# Shaping an antibody Fv against UPF0434 protein GCM10011489_32860

This site asks a binder to handle charge and nonpolar surface side by side. On UPF0434 protein GCM10011489_32860 from Actinomycetes, arginines, an aspartate and a glutamine lie among prolines and leucines, largely in loops. Covering the nonpolar groups also takes water away from their polar neighbours, which then need new partners.

Target sequence: MSQVDGQQLDERLRELLVCPQDLGPLLYVGDQLYNPRLRVAYRVDADGIPVMLINEARPVDDSEHDALLARAAATKP

Starting Fv: VH: QVQLVQSGAEVKKPGASVKVSCKASGYTLTKDYINWMRQAPGQGLEWMGWIYAILRITTYADKFQGRVTFTLDTSISTAYMELSRLRSDDTAVYYCAREWNRPSGSLAYWGQGTLVTVSS VL: DVVMTQSPLSLPVTLGQPASISCRSSQSVLLVTGYTGLHWYLQKPGQSPQLLIYLASNRASGVPDRFSGSGSGTDFTLKISRVEAEDVGVYYCMQGLHNPDTFGQGTKLEIK

The predicted pose of the binder on its target:
């Protein structure tokens, strides 16, 4: 069993993940996978496993939306 | 004033490709979802997919997966839809639309439409 | 795919009278956050569709207050309290929550 970074989502997996609701792209910011279209976020647990359940999504308000977009832009190379 | 202006009508043969442009004025393309729809003559509306302009990430309806490509040229504020391997039932008016940037999925601004005729 | 079924498909109305259009979705269009992903568009003759009602009940900017939307879950209604000549066209409901986005068949409103 290969060693995987248990605290961060694998980069290749990030490219394959889509929102379970609208199948749209997700922004990986901190410990969250964020759908800016629907303004819902899915957590990534301490083991780096995304919790991609529609009923476990949390709403994101306007101020957190702006913060998440800003953080996503700042982490680009 | 927000406007989406599309390229002119096209006539194509079966098997060809078409590329429709959608130029935005009055706002910057980089913050929104640009959706593409089509409407066959005398018929209703059909969603084809959208592109998230900030990241240039696309979502296509399964029916069009493998035949459609959405792209952007932000230097001229223009989105493109290219549909390949055309057949006669692809004859339709093609629309681009800007999705409202609130979490609604509603299509607030529409281009004027581009008629694509595929004749055998 | 979520099927959106409109009724009626043809709606002749006398000027000044009310009109009502039904839209039923084959699945719930309620997001876990409480948003209802149901929208209404009007396509006037020779024009592109224009947004009329979003999130089931909110009027888009510039839409007269004689238009109202209501409904929940899978059953939705668009009402026009007094039909005017400029209301002629085809009305579409649309869900934007499930992939693919889907439209109803359209309801053609015309003055009789």
């Amino acid at each position: 069993m290969s060693q995987v970074d248990g605290q961060q989502l694998d980069e290749r997996l990030r490219e394959l993940l889509v929102c379970p609701q609208d199948l749209g792209p997700l922004l990986y910011v901190g410990d969250q996978l964020y759908n800016p279209r629907l303004r819902v976020a899915y957590r990534v647990d301490a083991d780096g496993i995304p919790v991609m359940l529609i009923n476990e999504a949390r709403p994101v308000d306007d101020s957190e939306h702006d913060a998440l977009l800003a953080r996503a832009a700042a982490t680009k190379p | 004033q927000v406007q989406l202006v599309q390229s002119g009508a096209e006539v194509k043969k079966p098997g060809a490709s078409v590329k429709v442009s959608c130029k935005a004025s009055g706002y910057t393309l980089t913050k929104d979802y640009i959706n593409w729809m089509r409407q066959a003559p005398g018929q209703g509306l059909e969603w084809m997919g959208w592109i998230y302009a900030i990241l240039r990430i696309t979502t296509y309806a399964d029916k069009f997966q493998g035949r459609v490509t959405f792209t952007l040229d932000t230097s001229i504020s223009t989105a493109y839809m290219e549909l390949s391997r055309l057949r006669s039932d692809d004859t339709a008016v093609y629309y681009c639309a800007r999705e409202w940037n609130r979490p609604s999925g509603s299509l607030a601004y529409w281009g004027q439409g581009t008629l694509v005729t595929v004749s055998s | 795919d979520v099927v959106m079924t409109q009724s009626p498909l043809s709606l002749p109305v006398t000027l000044g009278q009310p009109a009502s259009i039904s839209c039923r979705s084959s699945q719930s269009v309620l997001l876990v956050t409480g948003y209802t992903g149901l929208h209404w568009y009007l396509q006037k003759p020779g024009q592109s569709p224009q947004l009329l009602i979003y999130l089931a009940s909110n009027r888009a900017s510039g839409v007269p207050d004689r238009f109202s939307g209501s409904g929940s879950g899978t059953d939705f209604t668009l009402k026009i309290s007094r039909v005017e000549a400029e209301d002629v066209g085809v009305y579409y409901c649309m869900q934007g929550l499930h992939n693919p986005d889907t439209f109803g068949q359209g309801t053609k409103l015309e003055i009789k």

H: and L: mark the antibody's heavy and light chains, and residues without a prefix belong to the target. Numbering runs sequentially along each chain. All structures and binding effects here are computed, and none has been checked by experiment. Each step applies replacements to the reference, the best design up to that point.

## 1. H:Y52D + L:L31D + L:T33Q + L:L97W

This combination is strongly disfavored by the calculation, so the starting design remains the reference. There, H:Tyr52 rests against Pro36, L:Leu31 against Gln21 and Val40, L:Thr33 against Pro59, and L:Leu97 against Gln21 and Leu38. The variant cannot be placed reliably. Putting carboxylates at largely nonpolar contacts is a plausible cost, though no single replacement can be blamed.

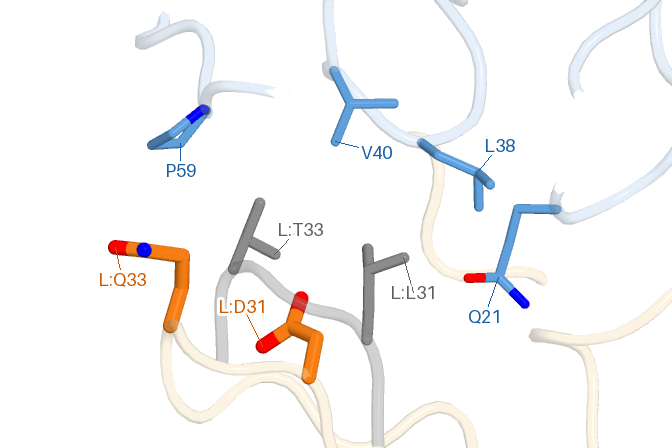
L:T33Q and L:L31D are overlaid on the reference pose near Gln21, Leu38, Val40 and Pro59, with old side chains gray, new ones orange and target residues blue. Each close-up shows one of several predicted models, with close polar atoms joined by dashes; the text follows the consensus of the predictions, so the two can differ.

## 2. H:Y33K + H:L55R + L:T33V + L:D101L

Predicted affinity is far lower, and the set is dropped. In the reference, H:Tyr33 lies against Arg37 and hydrogen-bonds to its backbone, H:Leu55 meets Leu27, L:Thr33 meets Pro59, and L:Asp101 grazes Arg37. No dependable binding geometry emerges for the variant. New positive charges beside an arginine and a leucine may be responsible.

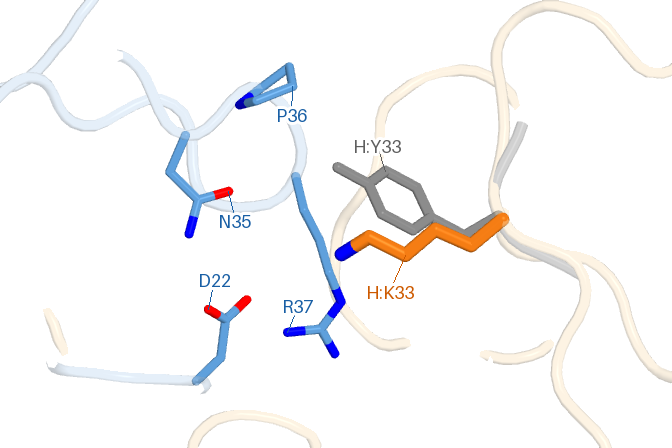
H:Y33K is superimposed on the reference pose beside Asp22, Asn35, Pro36 and Arg37.

## 3. L:T33Q + L:G96R

The pair is predicted to be deleterious and is not kept. L:Thr33 in CDR-L1 contacts Pro59, while the backbone of L:Gly96 in CDR-L3 hydrogen-bonds to Arg37. The variant's contacts are uncertain. An arginine here could crowd and repel Arg37, but the glutamine may also contribute.

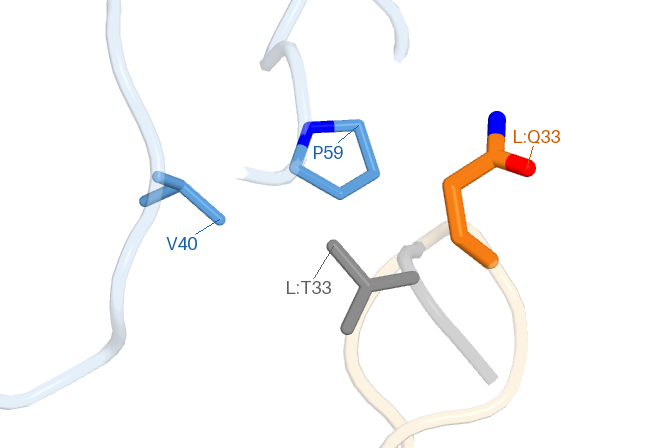
L:T33Q is shown with Val40 and Pro59.

## 4. H:I57L

This replacement brings a predicted gain and enters the reference. Both isoleucine and leucine at this CDR-H2 position sit against Pro25, so the contacts alone do not explain the difference. Moving the side-chain branch one carbon outward may give a better fit to the proline ring.

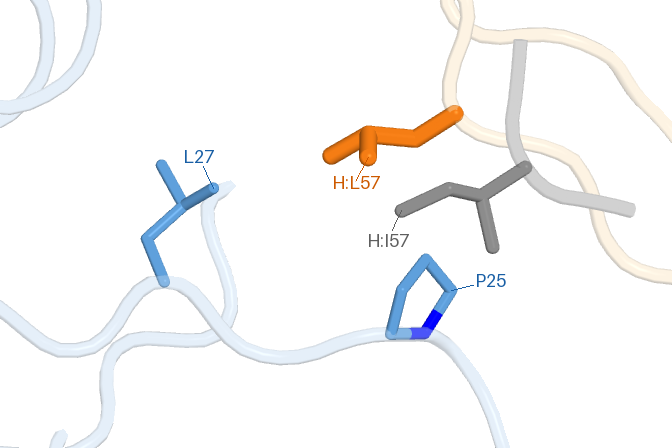
H:I57L appears beside Pro25 and Leu27.

## 5. L:N99I

Isoleucine is predicted to destabilize the complex, so asparagine stays. L:Asn99 in CDR-L3 hydrogen-bonds to the Asp22 backbone and lies against Asp22 and Leu23. L:Ile99 still touches Asp22, with a hydrogen bond between the backbones, but loses Leu23, and H:Trp50 loses Gly24. A small polar amide seems better suited to this loop than a branched hydrocarbon.

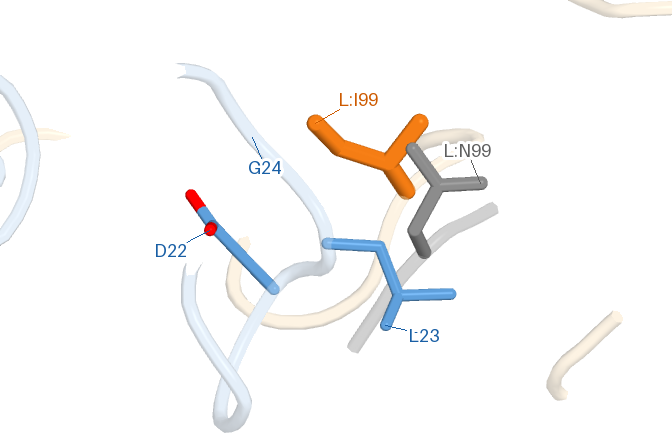
L:N99I is drawn with Asp22, Leu23 and Gly24.

## 6. H:G105L

The replacement is predicted to be neutral and is not carried forward. H:Gly105 in CDR-H3 only brushes Arg37, whereas leucine settles against Arg37 and Leu38. There appears to be room for a side chain, but the added contact yields no clear benefit in this background.

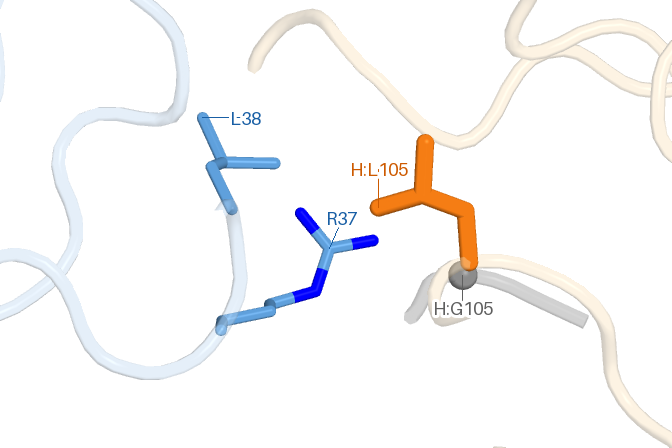
H:G105L is shown next to Arg37 and Leu38.

## 7. H:Y33I + L:D101S

Predicted affinity is essentially unchanged, and the reference stands. H:Ile33 keeps tyrosine's contact with Arg37 without the hydrogen bond to its backbone. L:Ser101 gives up the salt bridge that L:Asp101 makes with Arg37 in the current reference. Elsewhere, H:Leu55 gains Pro36 and Leu69, while H:Trp50 loses Gly24 and L:Leu31 loses Leu38. The polar interactions may be dispensable, or the new contacts may offset their loss.

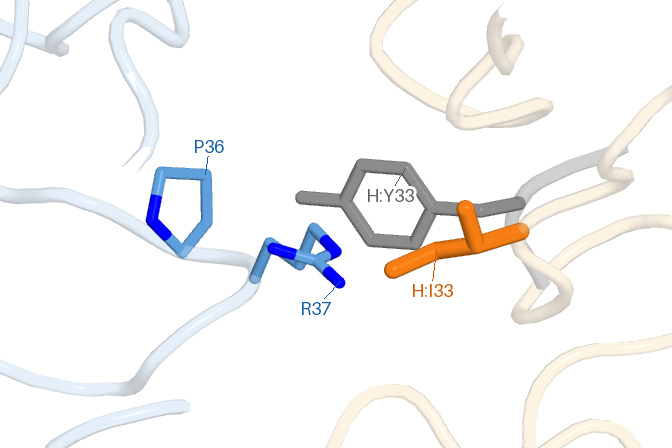
H:Y33I appears with Pro36 and Arg37.

## 8. H:R102P + L:D101L

The calculation favors this pair, and both join the reference. H:Arg102 in CDR-H3 forms a salt bridge with Asp62 but also sits near the like-charged Arg39; proline has no persistent target contact. L:Leu101 trades the salt bridge to Arg37 for a glancing touch. H:Trp50 shifts from Gly24 and Pro25 to Asp22, L:Val32 gains Asn55, and L:Leu97 loses Leu38.

Relief of repulsion or a stiffer loop could outweigh the lost salt bridges, although the two replacements are not separated. L:D101L also belongs to the set in step 2, so a disfavored combination does not condemn each member.

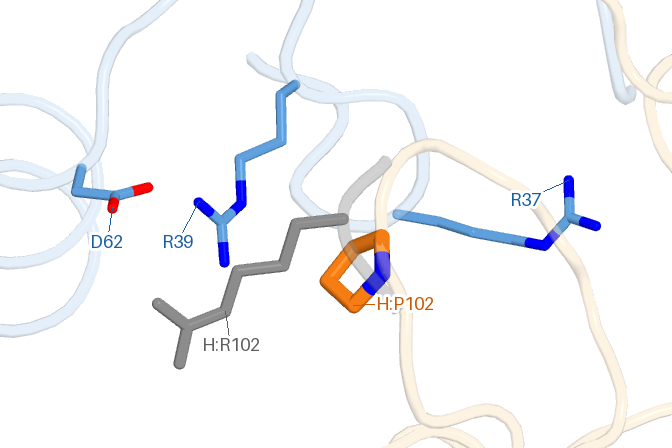
H:R102P is shown with Arg37, Arg39 and Asp62.

## 9. H:N101S + L:L31F

The result is a predicted loss, and neither replacement is retained. L:Phe31 adds Val40 to leucine's contacts with Gln21 and Leu38. L:Leu97 regains Leu38, but L:Val32 loses Asn55 and Ala57. Neither H:Asn101 nor H:Ser101 touches the target consistently in this comparison. The cost could lie in a shift of CDR-L1 or an indirect effect on CDR-H3.

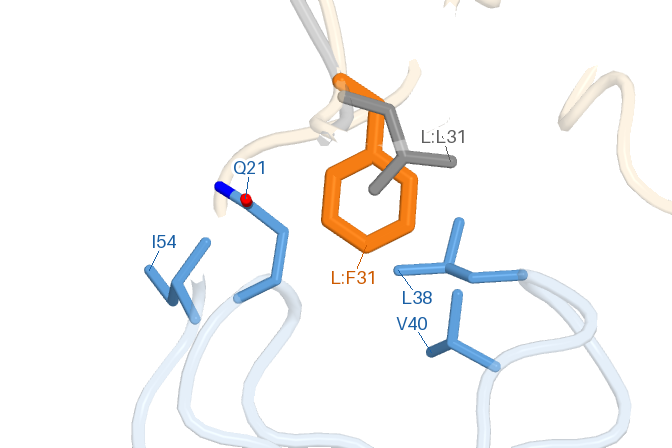
L:L31F is drawn among Gln21, Leu38, Val40 and Ile54.

## 10. H:W100L

The calculation shows no clear preference, so tryptophan remains. Neither side chain at this CDR-H3 position makes lasting contact with the target, which fits the neutral prediction.

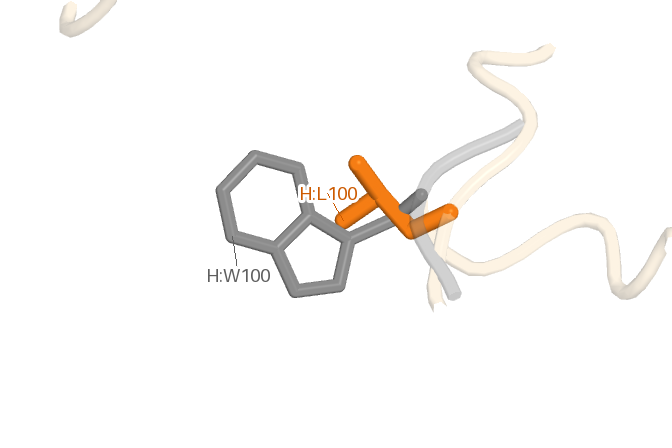
H:W100L is shown with no target residue near enough to draw.

## 11. H:I54L + H:G105L + H:A108D + L:G96S

Together these are predicted to stabilize the complex, and the variant becomes the reference. H:Leu54 now just reaches Leu69, and H:Leu105 again lies against Arg37 and Leu38. H:Asp108, like the alanine before it, has no regular target partner. L:Ser96 preserves the backbone hydrogen bond to Arg37. Meanwhile, H:Tyr52 loses a contact with Leu69 and L:Val32 loses Asn55.

Since H:G105L alone is neutral in step 6, the predicted gain probably involves its companions or the changed background.

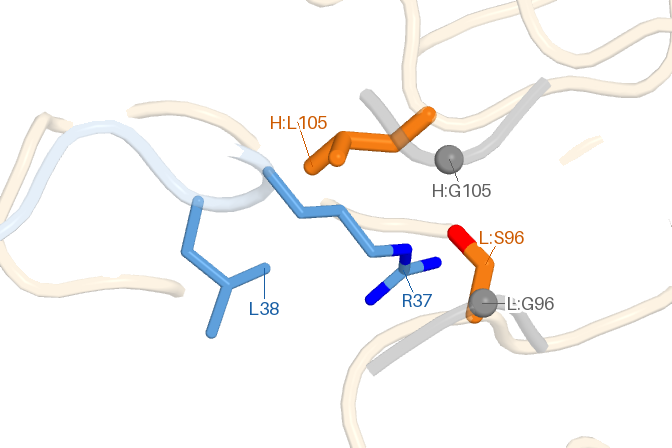
H:G105L and L:G96S appear beside Arg37 and Leu38.

## 12. H:A53P + L:L31F + L:G37Q + L:A56V

Predicted affinity is higher, and all four pass into the reference. Only L:Phe31 engages the target consistently, again adding Val40 to Gln21 and Leu38. H:Tyr52 regains Leu69, L:Val32 reaches Ile54, and H:Pro102 takes over from H:Pro103 against Arg39. Hydrogen bonds from H:Tyr33 to the Arg37 backbone and from H:Asn101 to Arg39 are lost.

L:L31F is also part of the predicted loss in step 9, so the ring alone cannot take the credit. The other replacements may help by adjusting loop shape.

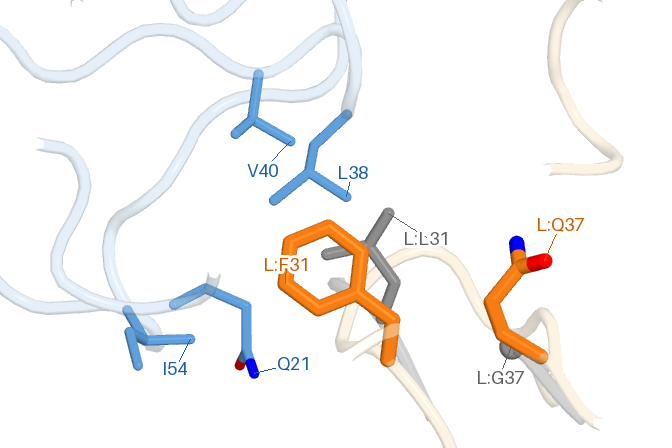
L:L31F and L:G37Q are shown with Gln21, Leu38, Val40 and Ile54.

## 13. L:F31R + L:V32I + L:H98G + L:N99W

This set gives a large predicted loss and is discarded. L:Arg31 keeps Leu38 but loses Gln21 and Val40, and L:Ile32 meets Ala57 instead of Ile54. L:Gly98 lacks histidine's hydrogen bond to Gln21, and the backbone bond from L:Leu97 to Gln21 also disappears. L:Trp99 still covers Asp22 and Leu23, but exchanges the hydrogen bond to Asp22 for one between its backbone and that of Gln21. Disruption of the polar network along this loop is a likely contributor.

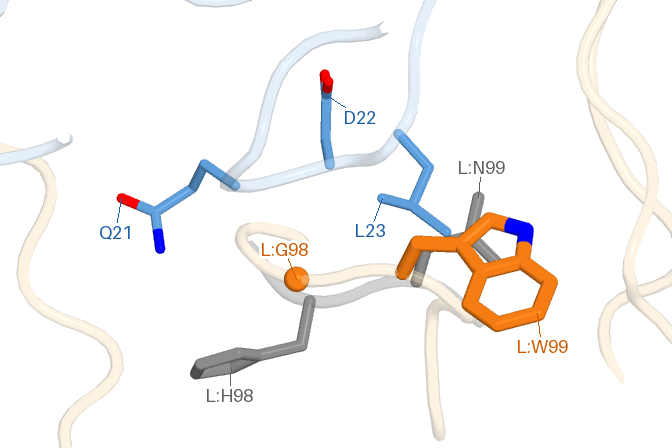
L:N99W and L:H98G are drawn with Gln21, Asp22 and Leu23.

## 14. H:W50Q + H:T58V + H:E99Y + L:F31S

The combination is predicted to be strongly deleterious, leaving the reference as it is. There, H:Trp50 lies against Asp22 and Arg37, H:Glu99 forms a salt bridge with Arg37, H:Thr58 skims Pro25, and L:Phe31 covers Gln21, Leu38 and Val40. The variant has no trustworthy placement. Removing both an aromatic neighbour and a counter-charge from Arg37 is probably costly, as may be shrinking L:Phe31.

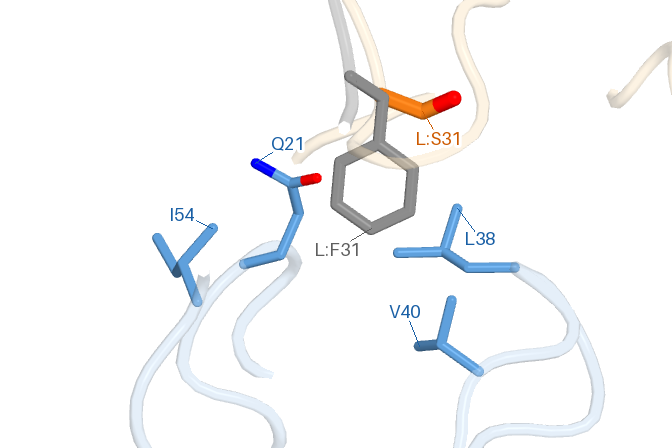
L:F31S appears near Gln21, Leu38, Val40 and Ile54.

## 15. H:Y33F + H:Y52G + H:L54I + L:S96G

Predicted affinity is much lower, and the reference is kept. In it, H:Tyr33 and L:Ser96 engage Arg37, H:Tyr52 spans Pro36 and Leu69, and H:Leu54 meets Leu69. How the variant would sit is unresolved. H:L54I and L:S96G restore starting residues, and H:Y33F retains a ring, so the loss of the H:Tyr52 side chain is the leading suspect, though it is not tested alone.

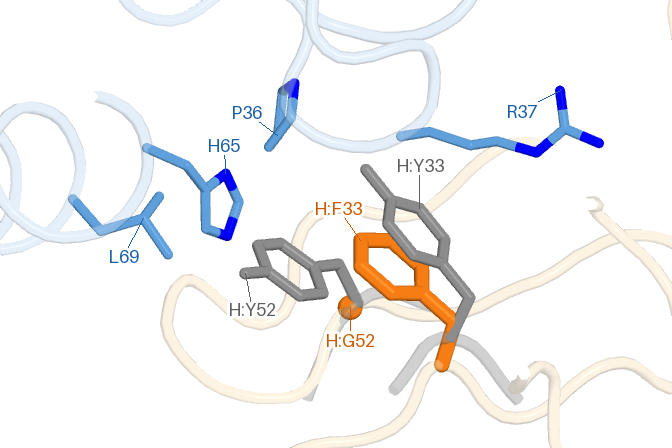
H:Y33F and H:Y52G are laid over the reference pose with Pro36, Arg37, His65 and Leu69.

## The resulting design

The best design is the reference established in step 12. The calculation strongly favors it over the start, and its interface is modelled with confidence. It carries H:A53P + H:I54L + H:I57L + H:R102P + H:G105L + H:A108D and L:L31F + L:G37Q + L:A56V + L:G96S + L:D101L.

Final Fv: VH: QVQLVQSGAEVKKPGASVKVSCKASGYTLTKDYINWMRQAPGQGLEWMGWIYPLLRLTTYADKFQGRVTFTLDTSISTAYMELSRLRSDDTAVYYCAREWNPPSLSLDYWGQGTLVTVSS VL: DVVMTQSPLSLPVTLGQPASISCRSSQSVLFVTGYTQLHWYLQKPGQSPQLLIYLVSNRASGVPDRFSGSGSGTDFTLKISRVEAEDVGVYYCMQSLHNPLTFGQGTKLEIK

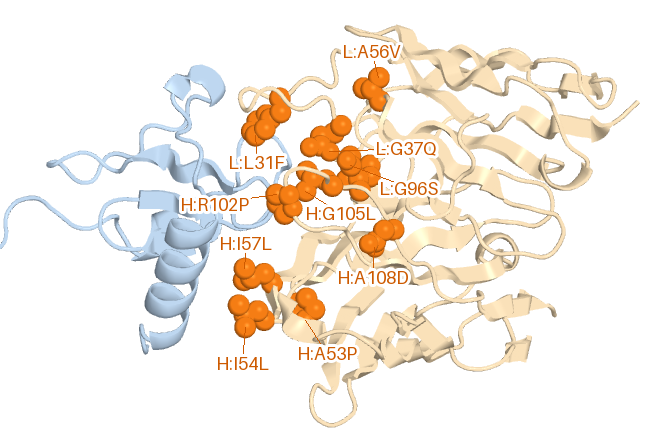
The whole final complex shows the target in pale blue and the binder in pale orange, with side chains that differ from the start as orange spheres.

## What this target wants from a binder

The predictions favor enclosing Arg37 with the rings of H:Tyr33 and H:Trp50, a carboxylate at H:Glu99, and the backbone of a small residue such as L:Ser96. A further salt bridge from L:Asp101 appears unnecessary. Along Gln21 and Asp22, they favor hydrogen-bonding partners: L:His98, L:Asn99 and the L:Leu97 backbone.

Around this polar centre, the favored designs use aromatic or aliphatic side chains. H:Tyr52 and H:Leu54 cover the Pro36 and Leu69 patch, H:Leu55 meets Leu27, and L:Phe31 and L:Val32 cover Leu38, Val40 and Ile54. Against Pro25, H:Leu57 is preferred to isoleucine, the only predicted gain traced to a single replacement.

The predictions argue against positive charge beside Arg37 or Arg39, charged groups on the nonpolar patches, removal of the CDR-H2 rings, and hydrophobic substitutes for L:Asn99. Most of these warnings are inferred from combined replacements, so they are firmer as a pattern than at any one position.